Interviewer: The target is D,D-heptose 1,7-bisphosphate phosphatase from Anaerolineae.

Target sequence: MRTAVFLDRDGVINRNIDGDYVRNWEEFEFLPGSREAVQKLLRENVPVIVVCNQACIGKGLVSEATVQEINRRLVAQTSAAGRKIRAVYYCPHRAEDGCQCRKPKPGMLLEAAADWDLDLTRCYMVGDAISDIEAGSAVGCTTFLVKTGRGSRALQERQNWKTQPDFIVENLAQAVEIVLKQREEPIW

Starting minibinder sequence: MRIRRRTFRIGGALIRIALLYANERTGTRVYLVIVDDDDDDDNETTVMLIIITPKFTKVFYFDN

Modelled complex:
């Protein structure tokens, strides 16, 4: 596996809860078209890996077991053509913990590259925040900022960003369309 | 006594957990988890490899 699409979860796949966390499966709501976009990648045999910050765990608000159950159900409900999201990586730490895995640090992307023998310069990172863009850019991914979730608000500060996304798109479905067109393009 | 395997049912799901690996020096644990969810009667079985390290947790899912 030389390539993959990395997805943030909250604000990309499911609706972001402003100022809070998805705390159980009942609060998890797919954004319009996002489930179908993941399924389209899987039908096209494009590997999909989820990478997410879950500081709710480090804050003691949500257990690891609960986060794992939410993600299991997400994976089950996005399966297509006998294929599933390949893996979920999550960072349980608070921002103040100084870990190496929390985005914008690229630790989860580097771990996935080692696990799956990825060429990160052939990978994509789709997120709703500058931290997603910074993590992906640091390791050479093509980066997408979606306007869902926190994305539209984040763009109001775009002039202050040290790293710009390669694409700004309305939602995950648009990112997937571009990814599928690009995966076979010649290098020039 | 340490339990290396567990089988139990929550709602309509049969859950099997086996600890495959533990290294106390590194803090790494690896679990194989099989969930047979008969809630939607589609024969959906989720096989997961849950890998817990001090840095983060990663979960691998296997195709049908």

Designer: Every structure and binding effect here is a model's prediction, and none is an experimental measurement.

Interviewer: Is the binder mutant with Val35Phe and Tyr61Ile predicted to bind more strongly than the parent sequence?

Designer: No, far more weakly, with no reliable bound structure. In the parent, Val35 rests against target Arg72, while Tyr61 touches target Val75, Ala87 and Val88 and makes a backbone hydrogen bond with Arg86. Crowding at 35 or losing the ring at 61 could be responsible.

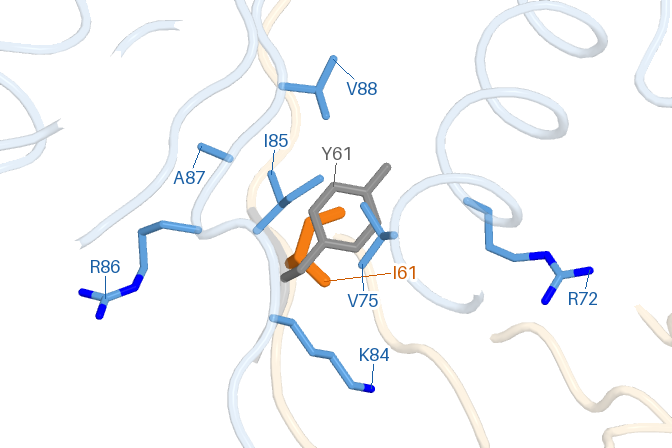
Tyr61Ile near target Val75, Ala87 and Val88, with the old side chain gray, the new one orange and target residues blue. Each close-up shows one of several predicted models, with close polar atoms joined by dashes; the text goes by what most predictions agree on, which may be fewer bonds.

Interviewer: Verdict on Tyr61Phe alone?

Designer: Predicted neutral, so the parent sequence stays. The ring keeps target Val75 and Val88, trades Ala87 for Arg72, and the backbone bond survives. Binder Thr45 and Thr46 lose their contacts. The hydroxyl appears dispensable.

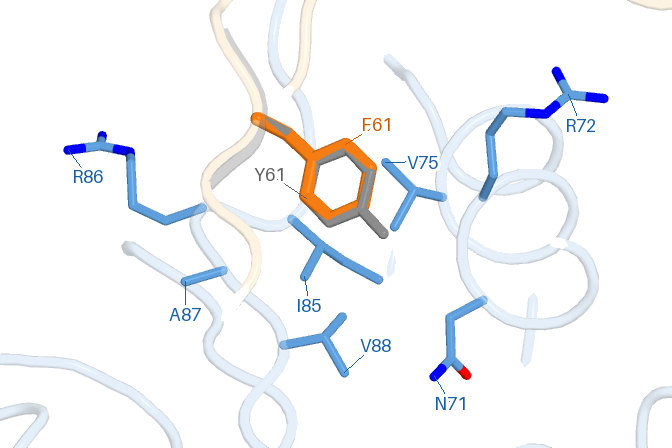
Tyr61Phe beside target Arg72, Val75 and Val88.

Interviewer: Are Lys55Arg, Lys58Arg, Phe60Lys and Asn64Leu together likely to harm binding?

Designer: Yes, the prediction is severe harm, with no dependable placement. Binder Lys58 normally forms salt bridges with target Glu111 and Asp115, and Phe60 lies against Ala87, Asp115 and Trp116. Replacing that ring with a charge may be costly, but binder Asn64 also loses the amide that could hydrogen-bond to target Lys84.

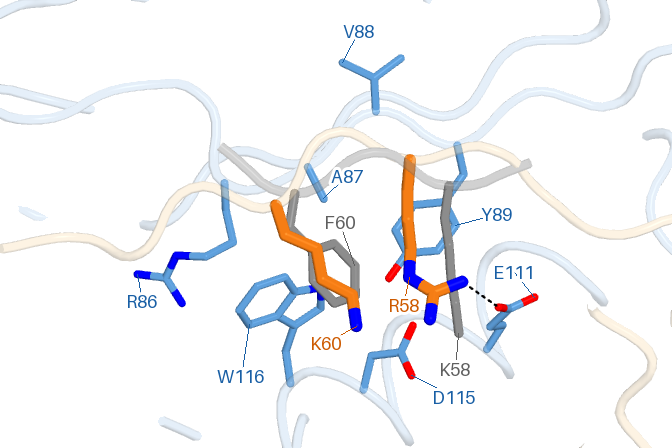
Lys58Arg and Phe60Lys near target Glu111, Asp115 and Trp116.

Interviewer: Could you say whether Glu44Gly, Phe56Ala, Thr57Ser and Phe60Leu would hurt the interaction?

Designer: They likely hurt it badly, and the modelled complex becomes uncertain. Glycine cannot make Glu44's salt bridge to target Lys84. The other mutations trim side chains that touch the target: Phe56 at Cys101 and Glu111, Thr57 at Tyr90, and Phe60 at Trp116. Their separate effects are unknown.

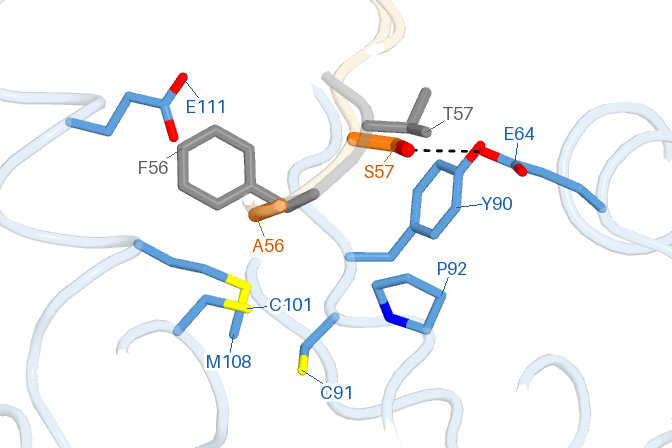
Thr57Ser and Phe56Ala near target Glu64, Tyr90 and Cys101.

Interviewer: Would you expect Met48Phe, Thr57Ser, Lys58Arg and Phe60Arg to help the binder engage?

Designer: No, they should greatly hinder it, and no convincing pose emerges. Flexible Met48, against target Arg72, becomes a rigid ring. Serine keeps a hydroxyl like the one Thr57 offers target Glu64, and arginine keeps the charge at 58. Losing Phe60 looks more drastic, though that is only a suspicion.

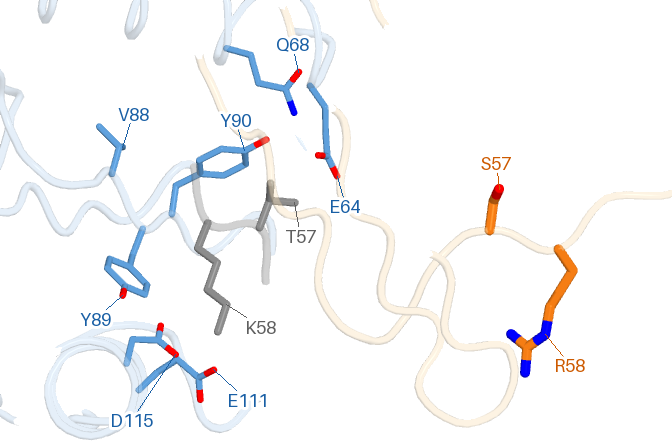
Lys58Arg and Thr57Ser laid onto the parent's pose, near target Glu64, Tyr90, Glu111 and Asp115.

Interviewer: Tell me plainly whether Phe60Tyr with Tyr61His helps or harms.

Designer: It harms predicted binding greatly, leaving the docking unresolved. Both positions stay aromatic but become more polar. That may suit the nonpolar surfaces they cover poorly: target Ala87 and Trp116 for position 60, and Val75 and Val88 for 61.

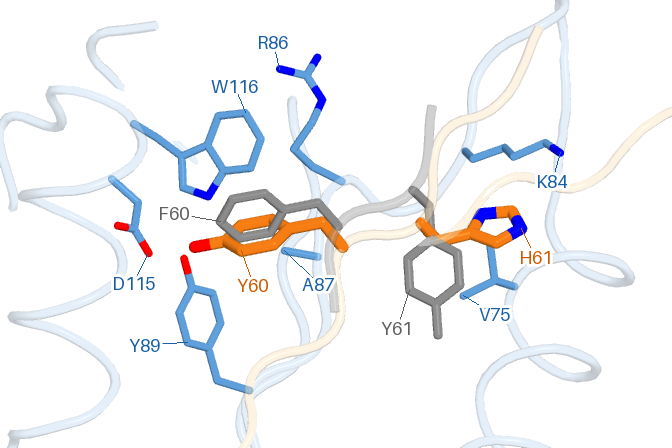
Tyr61His and Phe60Tyr laid onto the parent's pose, near target Val75, Ala87 and Trp116.

Interviewer: Do Glu44Asp, Met48Leu, Lys58Ala and Phe60His make a stronger binder?

Designer: No, a much weaker one in the prediction, without a trustworthy pose. The first two mutations are conservative. Alanine, however, cannot pair with target Glu111 and Asp115, and histidine offers Trp116 a smaller, more polar ring. Either could matter.

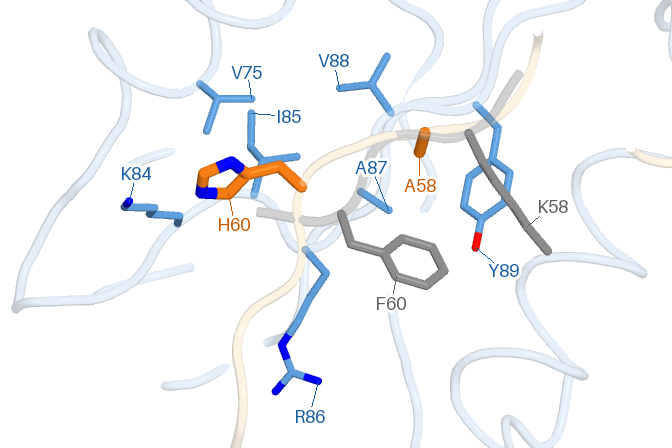
Phe60His and Lys58Ala near target Ala87, Val88 and Tyr89.

Interviewer: Verdict on Ile52Lys with Lys55Glu?

Designer: Predicted beneficial, and this becomes the parent sequence. Ile52 has no consistent target contact, whereas Lys52 forms a salt bridge with target Glu64. Lys55 only grazes the target loop, whereas Glu55 hydrogen-bonds with its His93 and Gln100. Binder Thr45 loses its bond to target Lys84. Either mutation, or both, could supply the gain.

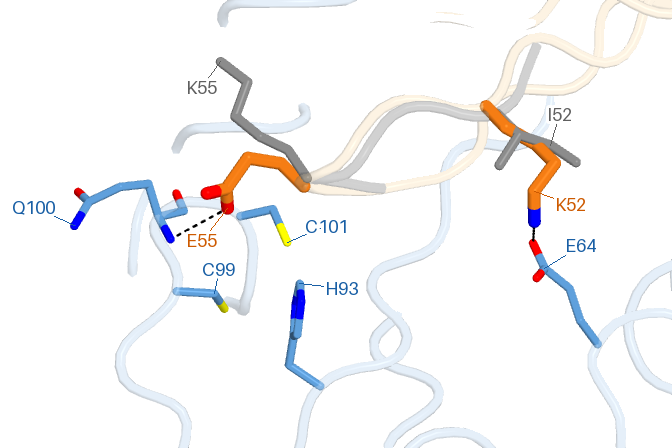
Lys55Glu and Ile52Lys near target Glu64, His93 and Gln100.

Interviewer: Are Glu55Tyr, Lys58Val, Val59Pro and Asp63Asn likely to be harmful?

Designer: Yes, likely very harmful, with no credible complex. Binder Val59 pairs backbone to backbone with target Val88, joining the binder's strand to the target's. Proline lacks the amide hydrogen for such pairing. Valine at 58 also removes the charge behind two salt bridges, so there are several suspects.

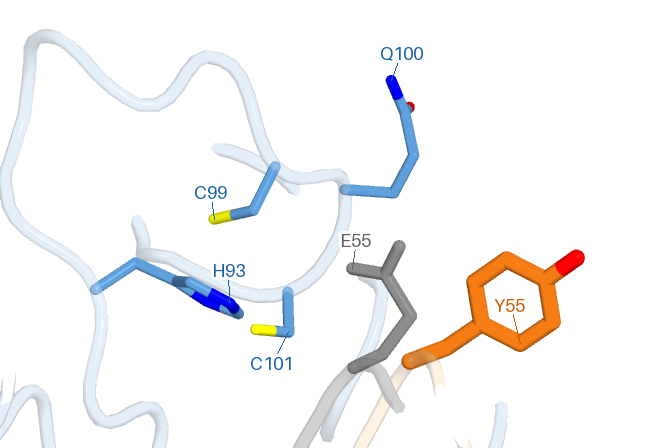
Glu55Tyr laid onto the parent's pose, near target His93, Gln100 and Cys101.

Interviewer: Would Phe56Trp, Phe62Glu, Asp63Trp and Asn64Leu hurt the interaction?

Designer: Yes, they likely hurt it a great deal. Trp56 keeps target Cys101 and Glu111, and Glu62 even gains a salt bridge to target Arg86. But the binder's tail loosens: position 63 loses target Arg83 and Lys84, and 64 loses Gly82 and Lys84. Those losses may outweigh the new bonds, or the larger ring at 56 may fit poorly.

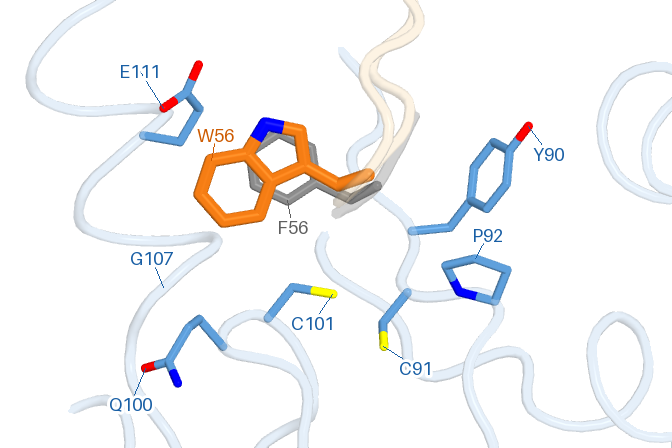
Phe56Trp near target Pro92, Cys101 and Glu111.

Interviewer: Would you expect Phe56Ala by itself to help?

Designer: Yes, it should help, and it is carried forward. Alanine keeps target Cys101 and exchanges Glu111 for Met108. Neighboring binder Glu55 gives up His93 but now lies against target Cys99 and Gln100 and bonds to the Cys101 backbone. A smaller side chain probably lets this loop settle better. Its earlier appearance alongside three other mutations masks that benefit.

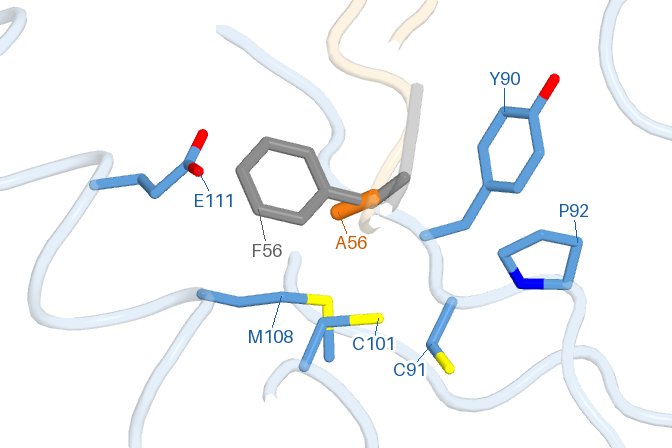
Phe56Ala near target Cys101, Met108 and Glu111.

Interviewer: Plainly, do Ile10Arg, Ala22Glu, Val59Ile and Tyr61Phe help or harm?

Designer: They help in the prediction, and all four join the parent sequence. Ile59 keeps the backbone pairing with target Val88 and adds packing against Gln68, Val88 and Tyr90. Phe61 trades target Ala87 for Arg72 and Lys84. Positions 10 and 22 make no lasting target contact before or after. Since Tyr61Phe alone is neutral in the starting design, isoleucine's extra carbon is a plausible contributor, but it is not isolated.

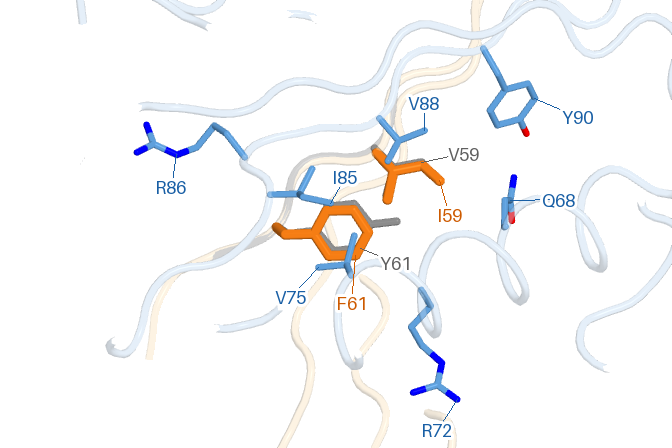
Tyr61Phe and Val59Ile near target Gln68, Val75, Val88 and Tyr90.

Interviewer: Is the Glu55Gly mutant a stronger binder than the parent sequence?

Designer: No, it is predicted to be about equivalent, so Glu55 stays. Glycine gives up the packing on target Cys99, Gln100 and Cys101 and the hydrogen bonds to the last two, merely brushing that loop. The contacts don't explain why this costs so little.

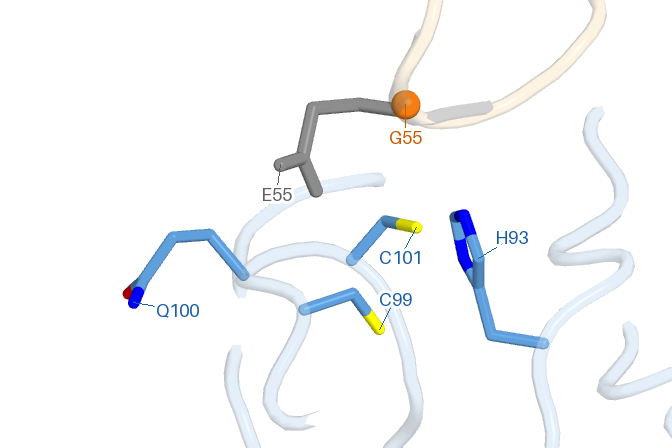
Glu55Gly near target Cys99, Gln100 and Cys101.

Interviewer: Verdict on Glu55Lys?

Designer: Predicted detrimental. Lysine loses the same bonds and only skims target Pro92, His93, Cys101 and Glu111. Because glycine is tolerated, lost bonds alone cannot account for this. A long, positive side chain seems to be a liability here.

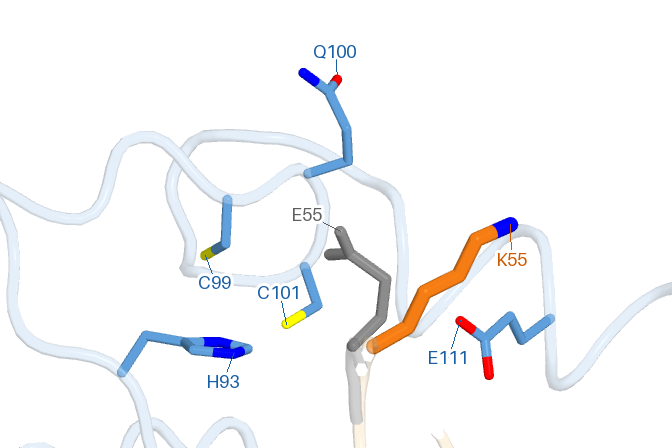
Glu55Lys near target His93, Cys101 and Glu111.

Interviewer: Are Lys58Gln, Ile59Val, Phe62Trp and Asp63Asn likely to be harmful?

Designer: Yes, likely very harmful, and the binder finds no clear position. Glutamine cannot form salt bridges with target Glu111 and Asp115, and valine shortens the side chain lying on Gln68 and Tyr90. Val59 is compatible with a pose in earlier designs, so suspicion falls more on 58 or the two tail mutations.

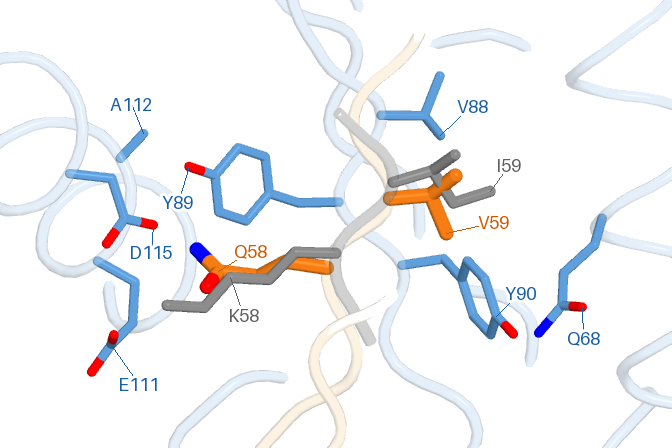
Ile59Val and Lys58Gln laid onto the parent's pose, near target Gln68, Tyr90, Glu111 and Asp115.

Interviewer: Can you tell me whether Glu55Val with Asp63Thr hurts the interaction?

Designer: It likely hurts considerably. Val55 retains only target Cys101, and Thr63 loses Arg83 and the bond to the Lys84 backbone. Binder Ala56, Phe61 and Asn64 each lose a contact too. Both ends of the binding strand seem to loosen, and neither mutation can be singled out.

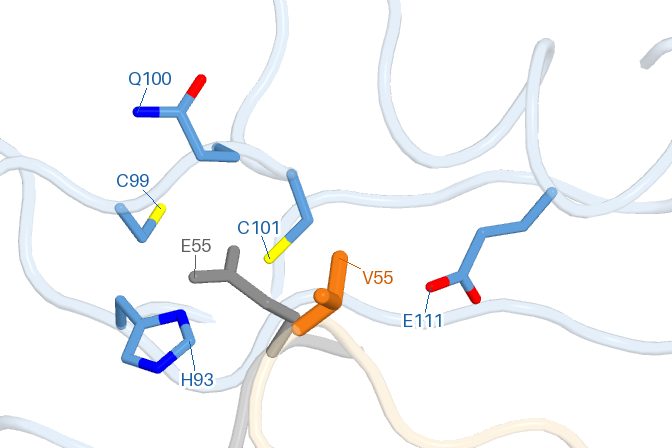
Glu55Val near target Cys99, Gln100 and Cys101.

Interviewer: Would you expect Lys58Ile with Phe60Trp to help engagement?

Designer: No, they should hinder it sharply, with no well-defined complex. Isoleucine puts a hydrocarbon where lysine meets target Glu111 and Asp115, and tryptophan may be too large for the site beside Ala87 and Trp116. Either could be at fault.

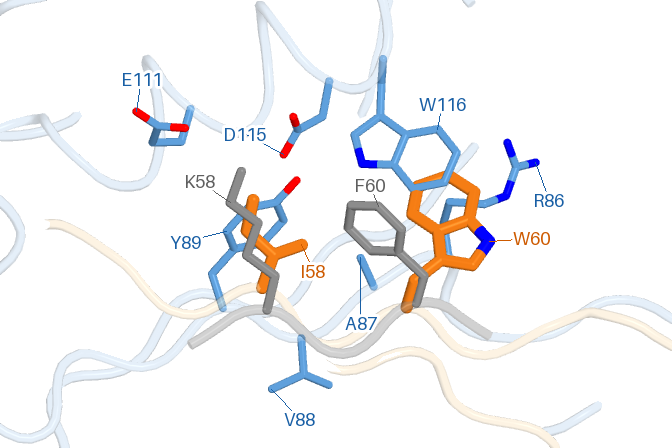
Lys58Ile and Phe60Trp laid onto the parent's pose, near target Glu111, Asp115 and Trp116.

Interviewer: Which design comes out best overall?

Designer: The one carrying Ile10Arg, Ala22Glu, Ile52Lys, Lys55Glu, Phe56Ala, Val59Ile and Tyr61Phe. It is predicted to bind far better than the start, with a confidently modelled interface.

Final sequence: MRIRRRTFRRGGALIRIALLYENERTGTRVYLVIVDDDDDDDNETTVMLIIKTPEATKIFFFDN

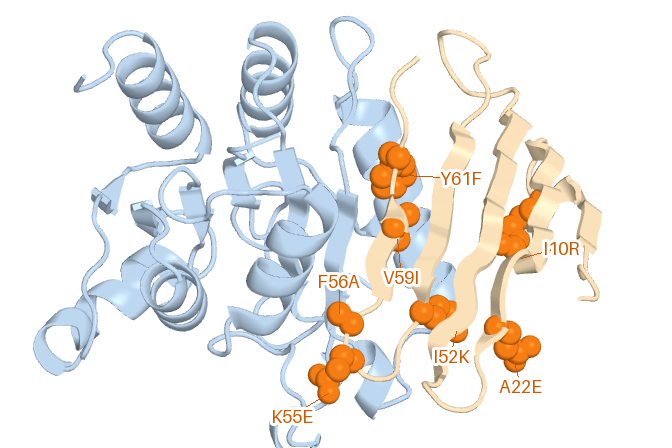
The whole final complex, with the target pale blue, the binder pale orange and side chains that differ from the start as orange spheres.

Interviewer: What does this target want from a binder?

Designer: The predictions favor a strand whose backbone pairs through binder positions 57, 59 and 61 with target Tyr90, Val88 and Arg86. Along it, they favor threonine at 57 for target Glu64, isoleucine at 59 against Gln68 and Tyr90, and phenylalanine or tyrosine at 61 over Val75. On the strand's other face, Lys58 meets target Glu111 and Asp115, and Phe60 meets Trp116. Every mutant altering either of those two loses a reliable pose, though always with other mutations present.

Around that core, they favor a small alanine at 56, glutamate or glycine at 55, and lysine at 52 facing target Glu64. Binder Val35, Asp37, Thr46 and Met48 gather around target Arg72, while Asp63 and Asn64 hold the target loop from Gly82 to Lys84. The predictions argue against lysine at 55 and a bulky ring at 56, and, less directly, against proline in the pairing strand or replacing the polar tail residues.